The target was a bacterial mRNA interferase, a kind of enzyme that cuts messenger RNA. Its binding site was made of two helical stretches and nearby loops, offering a mix of charged, polar and hydrophobic side chains.

Target sequence: MQRGDIWWASAATPKDPEPGNRQPVLIVQVNAFNRSNIPTVLVATVTSNVDLAEAPGNVQLTRKQSRLPKSSVVDVSRIFTLDRRHLIERVGQIPTKQMTAVEDGLRLTLAL

Starting binder, a 71-residue minibinder: SLSVAEQIKEALERVKKNYPDDYDKVKKFADKQLKRAKEEGFIEPSLSHINQLLQIFLLYFKRKREKEQQQ

Folding the sequences together gives this model.
Amino acid sequence: MQRGDIWWASAATPKDPEPGNRQPVLIVQVNAFNRSNIPTVLVATVTSNVDLAEAPGNVQLTRKQSRLPKSSVVDVSRIFTLDRRHLIERVGQIPTKQMTAVEDGLRLTLAL
Amino acid sequence: SLSVAEQIKEALERVKKNYPDDYDKVKKFADKQLKRAKEEGFIEPSLSHINQLLQIFLLYFKRKREKEQQQ
């Protein structure tokens, strides 16, 4: 599990849905933490609501860039902490150019 | 104190007043998301999240204007 990976995760909210429901997330946590014993990971939401790409800082991913079945958007305004046990299956790492755009969007959203 | 719905209206008025060339695009975006709004879920935003996205639009336009003024 590395920064820039998309993973299928079980529902990361307190209202965890029935088994078999899963959502894609993008790992944004620094790899020093990812390699540690820290039981949690910081993630950004990945959504099929492609109109969210219109918001500044968000990054649209093609199916090829994400390896997901649909075009999607990394929503840098929806960041949350996830217990690692909710990570089900690795999809793959997004290309460096798109990850750089996500990082710029995080800086915008956080006013850094 | 303003409700979230009132905060959304206020944010759109600030875009209209301060960034009129961008207003139609932002209004159209907000209207699309408001039609989809749900209290929870990863796919559709809540009203609170739509308000946050509008604040991010305002921040983005402010920074863009400041960068152009350095030109």

Every structure and binding outcome here was computed, and nothing was measured.

At the start, the binder's second helix set F29, K32, Q33 and R36 against the target's N49 to A55 stretch. A loop containing binder G41, F42 and I43 made contacts that included target T47 and R78. The third helix ran from binder H49, beside target S77 and R78, to binder R63, beside target A111. Each variant carried one or two swaps in the binder and was compared with the template, meaning the best design up to that point.

Carrying H49→N, the binder was predicted to attach to the target more firmly. The histidine had hydrogen-bonded to target S77 and rested against target R78, and the smaller asparagine kept only the R78 contact. Elsewhere, the backbone of binder I43 gained a hydrogen bond to target R78, binder P45 reached target L52, and binder I56 reached target T109. The benefit may therefore have come from the way the neighbors settled. This variant became the template.

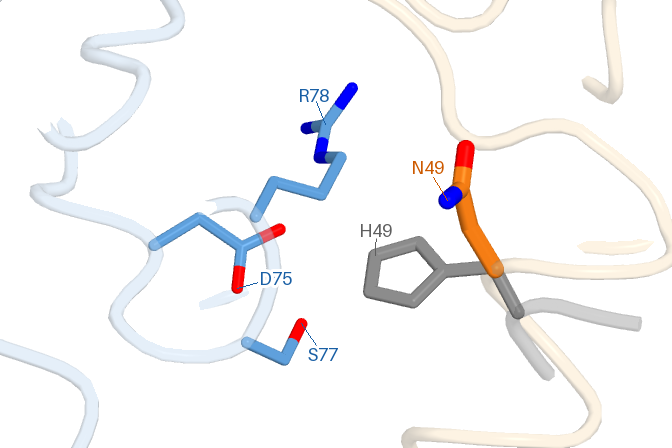
H49→N beside target D75, S77 and R78, with the old side chain in gray, the new one in orange and the target's residues in blue. In every panel, a dashed line is a polar contact in that particular model; the text counts only contacts that most of the models share.

When P45→I + L59→W was made, predicted binding went down sharply. Binder P45 had lain against target L52, and binder L59, in the third helix, against target L108, but the variant could not be placed on the target with confidence. Losing proline frees a loop's backbone, while tryptophan needs much more room than leucine. Either could have disturbed the fit, and the pair was dropped.

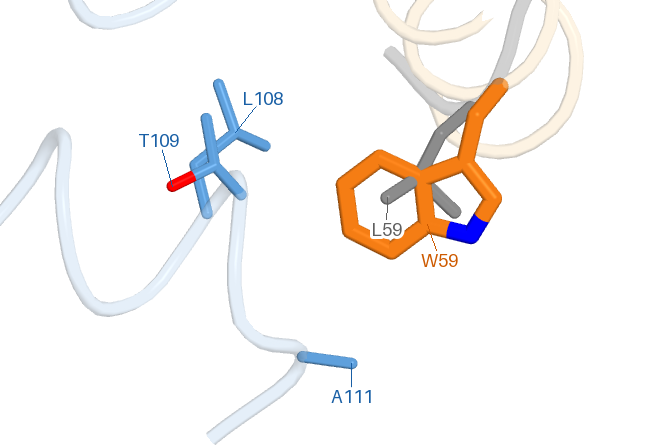
L59→W beside target L108, T109 and A111.

With I43→Y + E44→I, the binder appeared in the model to bind far less tightly, and no reliable pose emerged. In the template's loop, the I43 backbone had hydrogen-bonded to target T47 and R78, while E44 had touched and hydrogen-bonded to target N49. An isoleucine side chain cannot make such a bond. Tyrosine retains the same backbone groups as the residue it replaced, though its bulk might have pushed them out of line.

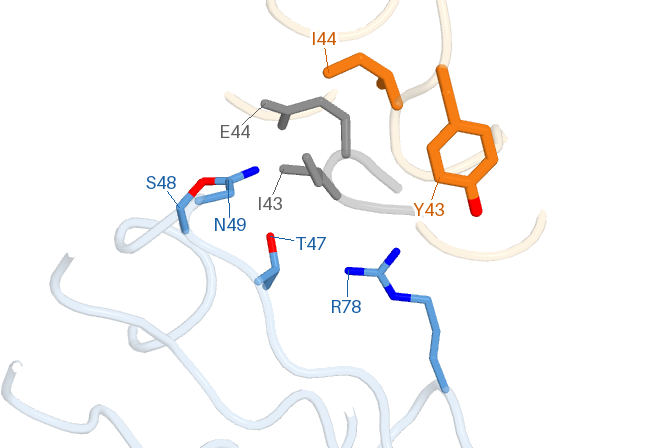
I43→Y + E44→I, laid onto the earlier design's pose, near target T47, S48, N49 and R78.

Carrying E44→L + F57→W, the binder was expected to attach much less firmly. Again a hydrophobic residue replaced the loop glutamate that had bonded to target N49. The other swap enlarged a ring in the third helix that had covered target A55 and P56. The resulting pose was too uncertain to read. Two poor variants now shared the loss of binder E44, which cast suspicion on that change, although neither tested it alone.

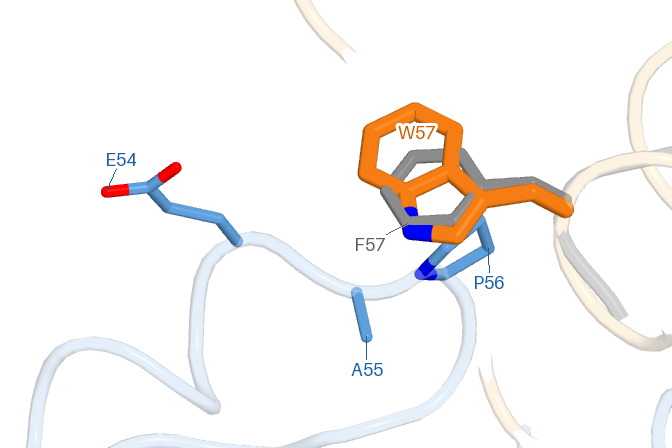
F57→W beside target E54, A55 and P56.

When Q52→R was made, computed binding went down. This glutamine in the third helix had held no steady contact, whereas arginine reached target S77. Meanwhile binder R36 lost its hydrogen bond to target N49, and the binder I43 backbone lost its bond to target R78. A long, positive side chain may have been awkward so near the target's own arginine. A new contact was thus no guarantee of a better design, and the template stayed.

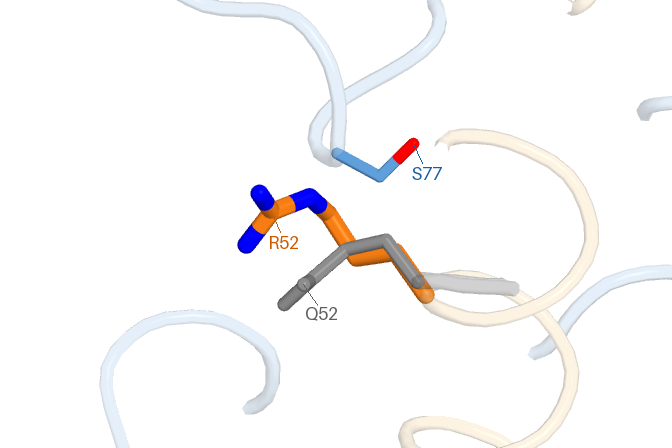
Q52→R beside target S77.

With F29→H + F42→S, the modelled binder appeared to bind much less tightly. Binder F29 had spread its ring over target L52, E54 and A55. Binder F42 had touched target A11 and bonded through its backbone to target R78. No trustworthy pose remained once both were polar. Histidine is a plausibly poorer partner for leucine and alanine than phenylalanine is, but the two swaps could not be judged separately.

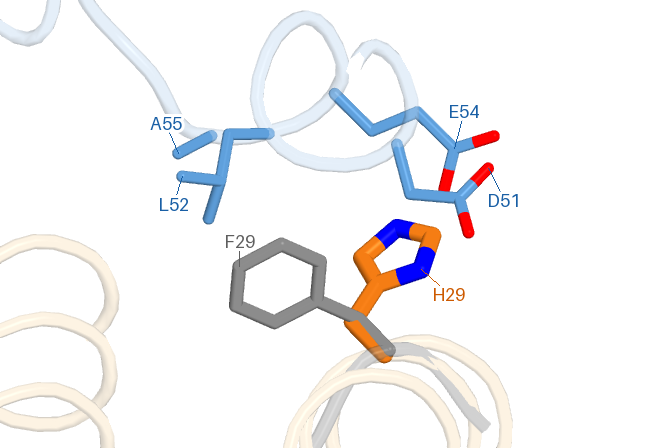
F29→H beside target D51, L52, E54 and A55.

Carrying R36→T + G41→R, the binder was predicted to attach far less firmly, with no dependable placement on the target. Binder R36 had hydrogen-bonded to target N49 and formed a salt bridge with target D51, and threonine has neither its reach nor its charge. Binder G41 had offered a backbone bond to target R78. Arginine there may have restricted the loop's turn or brought like charges together.

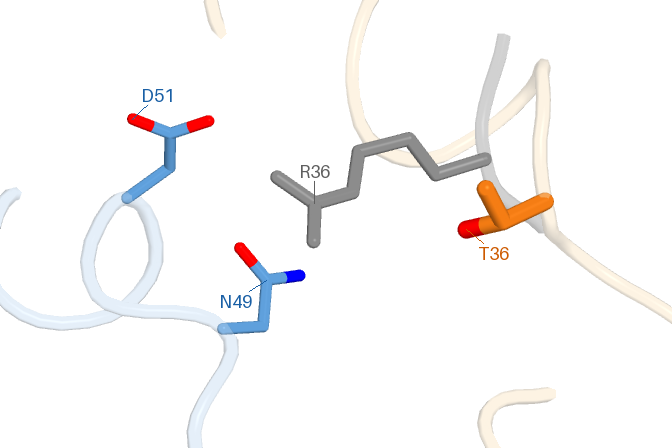
R36→T beside target N49 and D51.

When K32→H + Y60→M was made, predicted binding fell steeply and the pose became uncertain. Binder K32 had formed salt bridges with target D51 and E54, a role ill suited to the shorter, mostly neutral histidine. Binder Y60 had lain across target P56 and L108, where flexible methionine would offer no flat ring. Both an electrostatic and a hydrophobic contact were at stake, so the cause remained open.

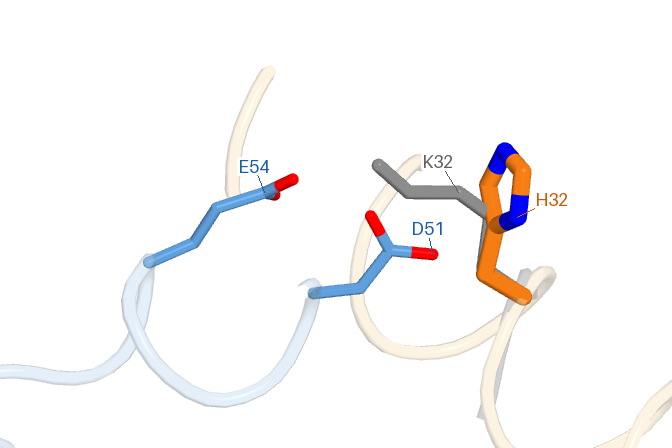
K32→H, laid onto the earlier design's pose, near target D51 and E54.

With R36→K + I43→S, the binder appeared in the prediction to bind less tightly. Lysine preserved what arginine had done, including the hydrogen bond to target N49 and the salt bridge with target D51. Serine, however, lost the backbone bonds that I43 had made to target T47 and R78. Binder I56 gained target P56, but binder F29 left target A55, binder K32 lost its bridge to target D51, and binder G41 lost its bond to target R78. The pattern pointed toward the loop swap, since a side chain can influence where its backbone lies, but did not prove it responsible.

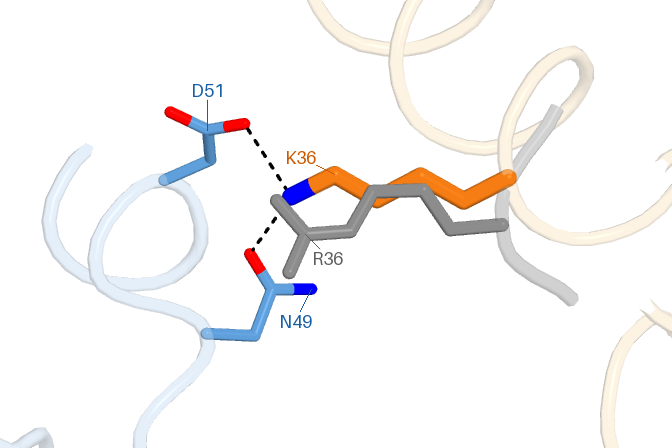
R36→K beside target N49 and D51.

Carrying F29→I + R63→A, the binder was expected to attach much less firmly, and the model found no convincing pose. Isoleucine kept position 29 hydrophobic but lacked the broad ring that had covered target L52, E54 and A55. Alanine removed the side chain with which binder R63 had touched target A111 and hydrogen-bonded to its backbone. Both replacements of F29 had now fared badly, though each came with a second swap.

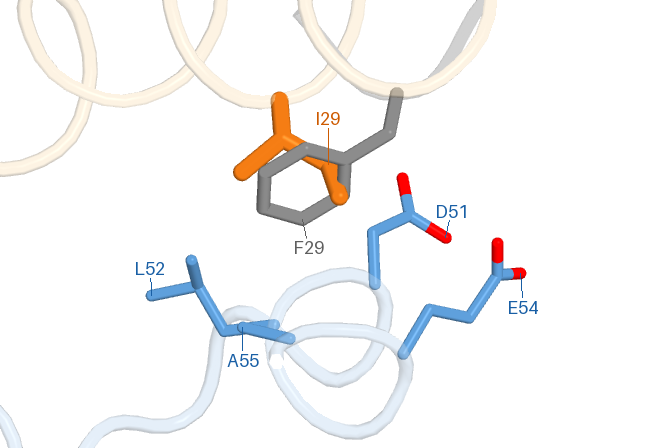
F29→I beside target D51, L52, E54 and A55.

When F42→G + F57→W was made, predicted binding went up. Tryptophan kept the contacts with target A55 and P56 and extended to target E54. Glycine gave up those of F42 with target A11 and R78, and the loop's bonds shifted: binder E44 gained a hydrogen bond to target T47 and a salt bridge with target R78. Hydrogen bonds from binder G41 to target R78, binder I43 to target T47, and binder R36 to target N49 disappeared.

The wider ring and a more flexible loop may both have helped. Tryptophan had also been present in the poor variant with E44→L, so that result could not have meant that the ring never fitted. Both swaps were carried into the new template.

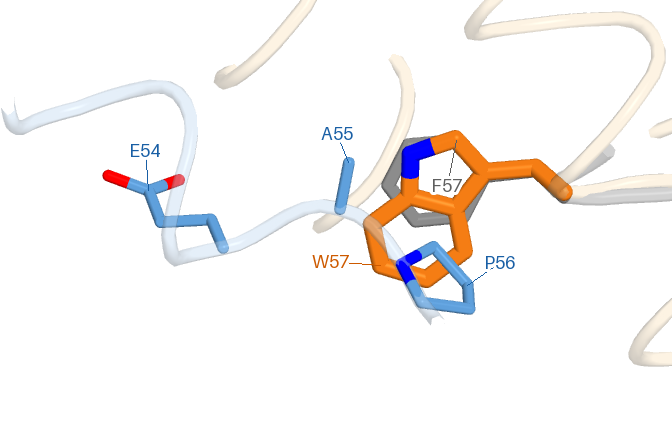
F57→W beside target E54, A55 and P56.

With N49→H + L53→A, the modelled binder appeared to bind less tightly. The restored histidine kept contact with target R78 and added a hydrogen bond to it. Binder L53, in the third helix, had only grazed target L52, A55, N58, D75 and S77, and alanine made no steady contact at all. The leucine may have filled space between the two sides of the site, doing more than its light contacts suggested. Neither swap was kept.

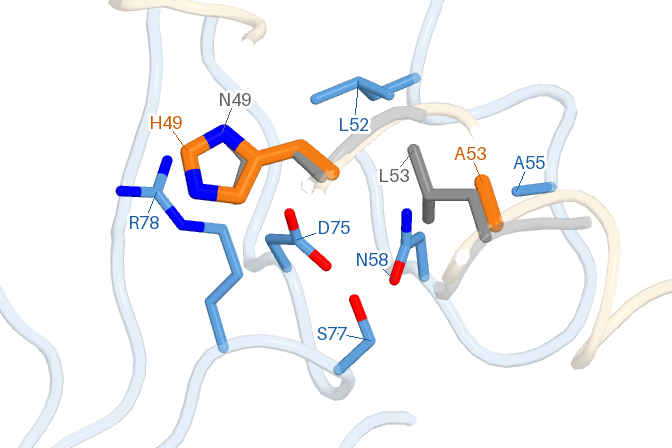
N49→H + L53→A near target L52, A55, N58, D75, S77 and R78.

Carrying Q52→Y + W57→Y, the binder was predicted to attach far less firmly. Tyrosine 52 pressed on target S77, which glutamine had only brushed. Tyrosine 57 stayed on target A55 and P56 but exchanged tryptophan's packing against target E54 for a hydrogen bond to its backbone. Binder E44 lost its bond to target T47, and binder N49 lost touch with target R78. As with Q52→R, a larger residue at 52 came with losses nearby, suggesting crowding, although the smaller ring at 57 could also have contributed.

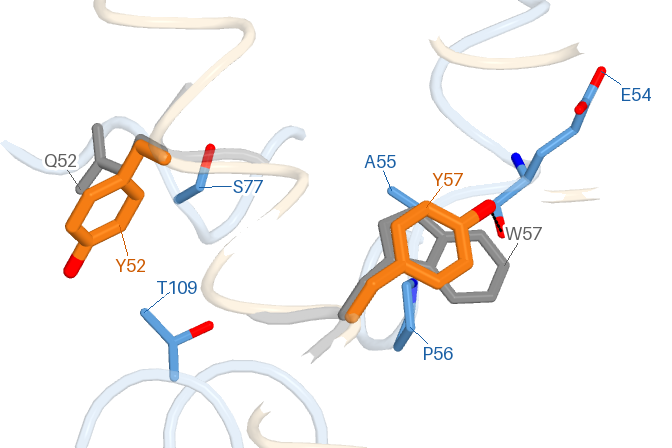
Q52→Y + W57→Y near target E54, A55, P56, S77 and T109.

When N49→H + L59→R was made, computed binding went up. Histidine hydrogen-bonded to target D75 and S77 while staying against target R78. Arginine kept the leucine's contact with target L108, bonded to that residue's backbone and also reached target A111. Its hydrocarbon stem and polar tip seemed well matched to a hydrophobic spot with exposed backbone. Binder E44 lost its bond to target T47, and binder R63 its bond to the target A111 backbone.

Both swaps entered the template. Histidine 49 had earlier been outdone by asparagine, so either its value depended on its surroundings or R59 supplied the gain.

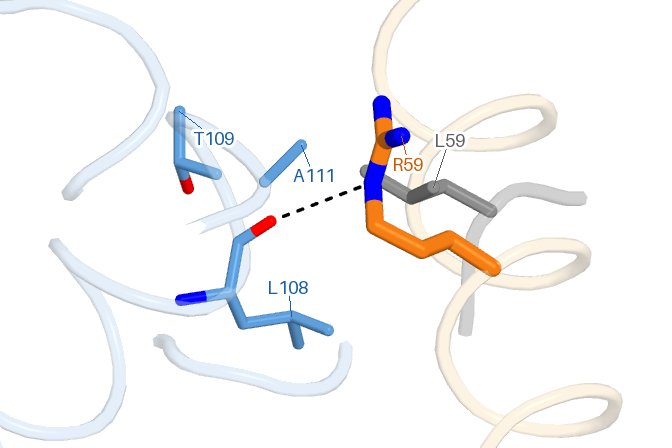
L59→R beside target L108, T109 and A111.

With K25→R, the binder appeared in the model to bind about as tightly. Neither side chain at this second-helix position made steady contact with the target, and the charge was unchanged. Binder F29 lost contact with target A55 at no evident cost. The template kept its lysine.

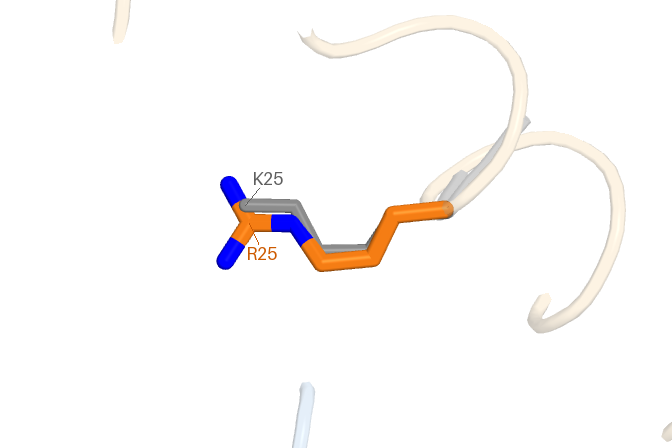
K25→R, with no target residue close enough to be drawn.

Carrying Q69→E, the binder was expected to attach with roughly equal firmness. The position lay near the end of the third helix, where neither residue engaged the target. The added negative charge was presumably too remote to matter, and the swap was not adopted.

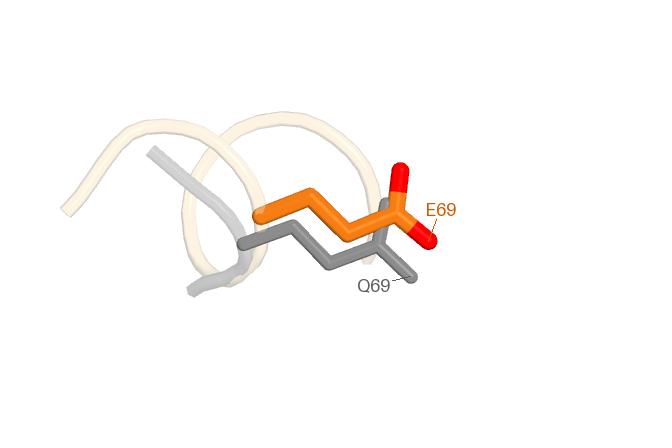
Q69→E, with no target residue close enough to be drawn.

When H49→Y + R59→L was made, predicted binding dropped a long way. Tyrosine kept the bond to target D75 and the contact with target R78, and reached target L52, but lost the bond to target S77. Leucine still touched target L108, without arginine's backbone bond or its contact with target A111. Binder I56 moved from target L108 toward P56, while binder F29 left target A55 and binder Q33 left target L52. The larger ring may have intruded on the second helix's contacts just as the hold at 59 weakened.

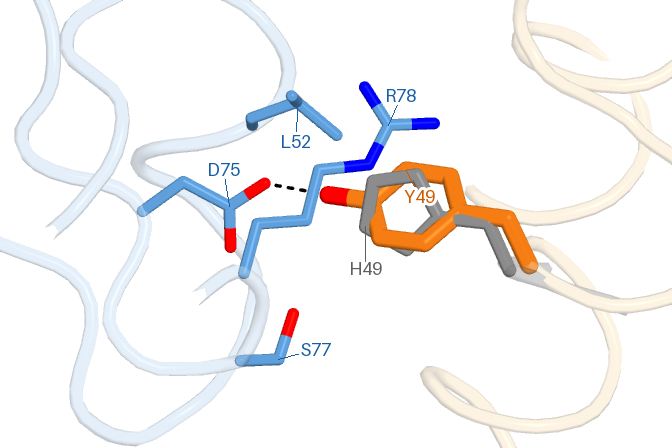
H49→Y beside target L52, D75, S77 and R78.

With H49→W, the modelled binder appeared to bind less tightly. Tryptophan kept the bond to target S77 and the contact with target R78, and reached target L52, but lost the bond to target D75. Binder R36 gained a hydrogen bond to target N49 and a salt bridge with target D51, while binder Q33 lost hold of target N49 and L52. Both large rings had now touched target L52 as Q33 withdrew from it, suggesting that position 49 had limited room. The template stayed.

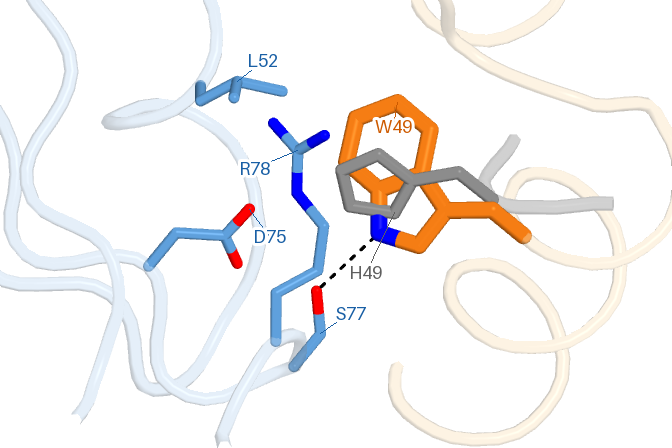
H49→W beside target L52, D75, S77 and R78.

The best design overall was the template carrying F42→G + F57→W + L59→R, with position 49 back at its original histidine. It had a confidently modelled interface and was predicted to bind far better than the starting binder.

Final binder: SLSVAEQIKEALERVKKNYPDDYDKVKKFADKQLKRAKEEGGIEPSLSHINQLLQIWLRYFKRKREKEQQQ

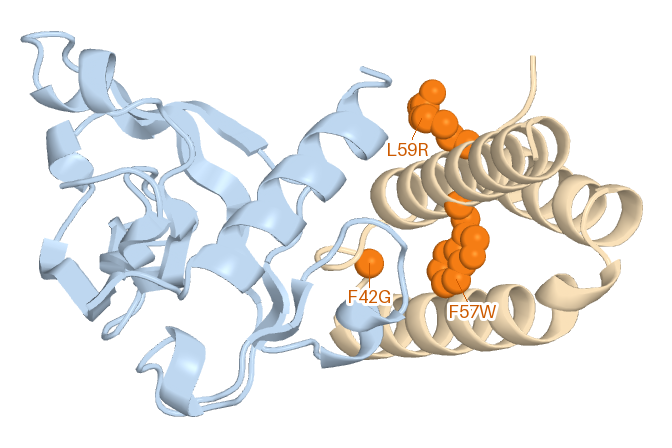
The whole final complex, with the target in pale blue, the binder in pale orange and the side chains that differ from the start as orange spheres.

Taken together, the predictions favored an interface carried by the binder's second and third helices. Broad aromatic side chains covered the target's L52 to P56 stretch: F29 on target L52, E54 and A55, W57 on target E54, A55 and P56, and Y60 on target P56 and L108. Hydrophobic binder I56 lay against target S77, L108 and T109. Positive K32 paired with target D51 and E54, while binder Q33 and R36 met target N49. Long, basic R59 and R63 both rested on target L108 and bonded to the backbone of target L108 and L112, respectively. Near target D75, S77 and R78, the predictions preferred modest polar residues, namely histidine or asparagine at binder 49 and glutamine at binder 52, which in the final model bonded to target R78.

The changes they counseled against were large rings at binder 49 and bulkier residues at 52. Paired swaps gave weaker grounds for avoiding a hydrophobic residue at 44, the trimming of L53, or the replacement of F29 or I43. Glycine was accommodated at 42, and conservative swaps away from the interface, at 25 and 69, offered no predicted gain.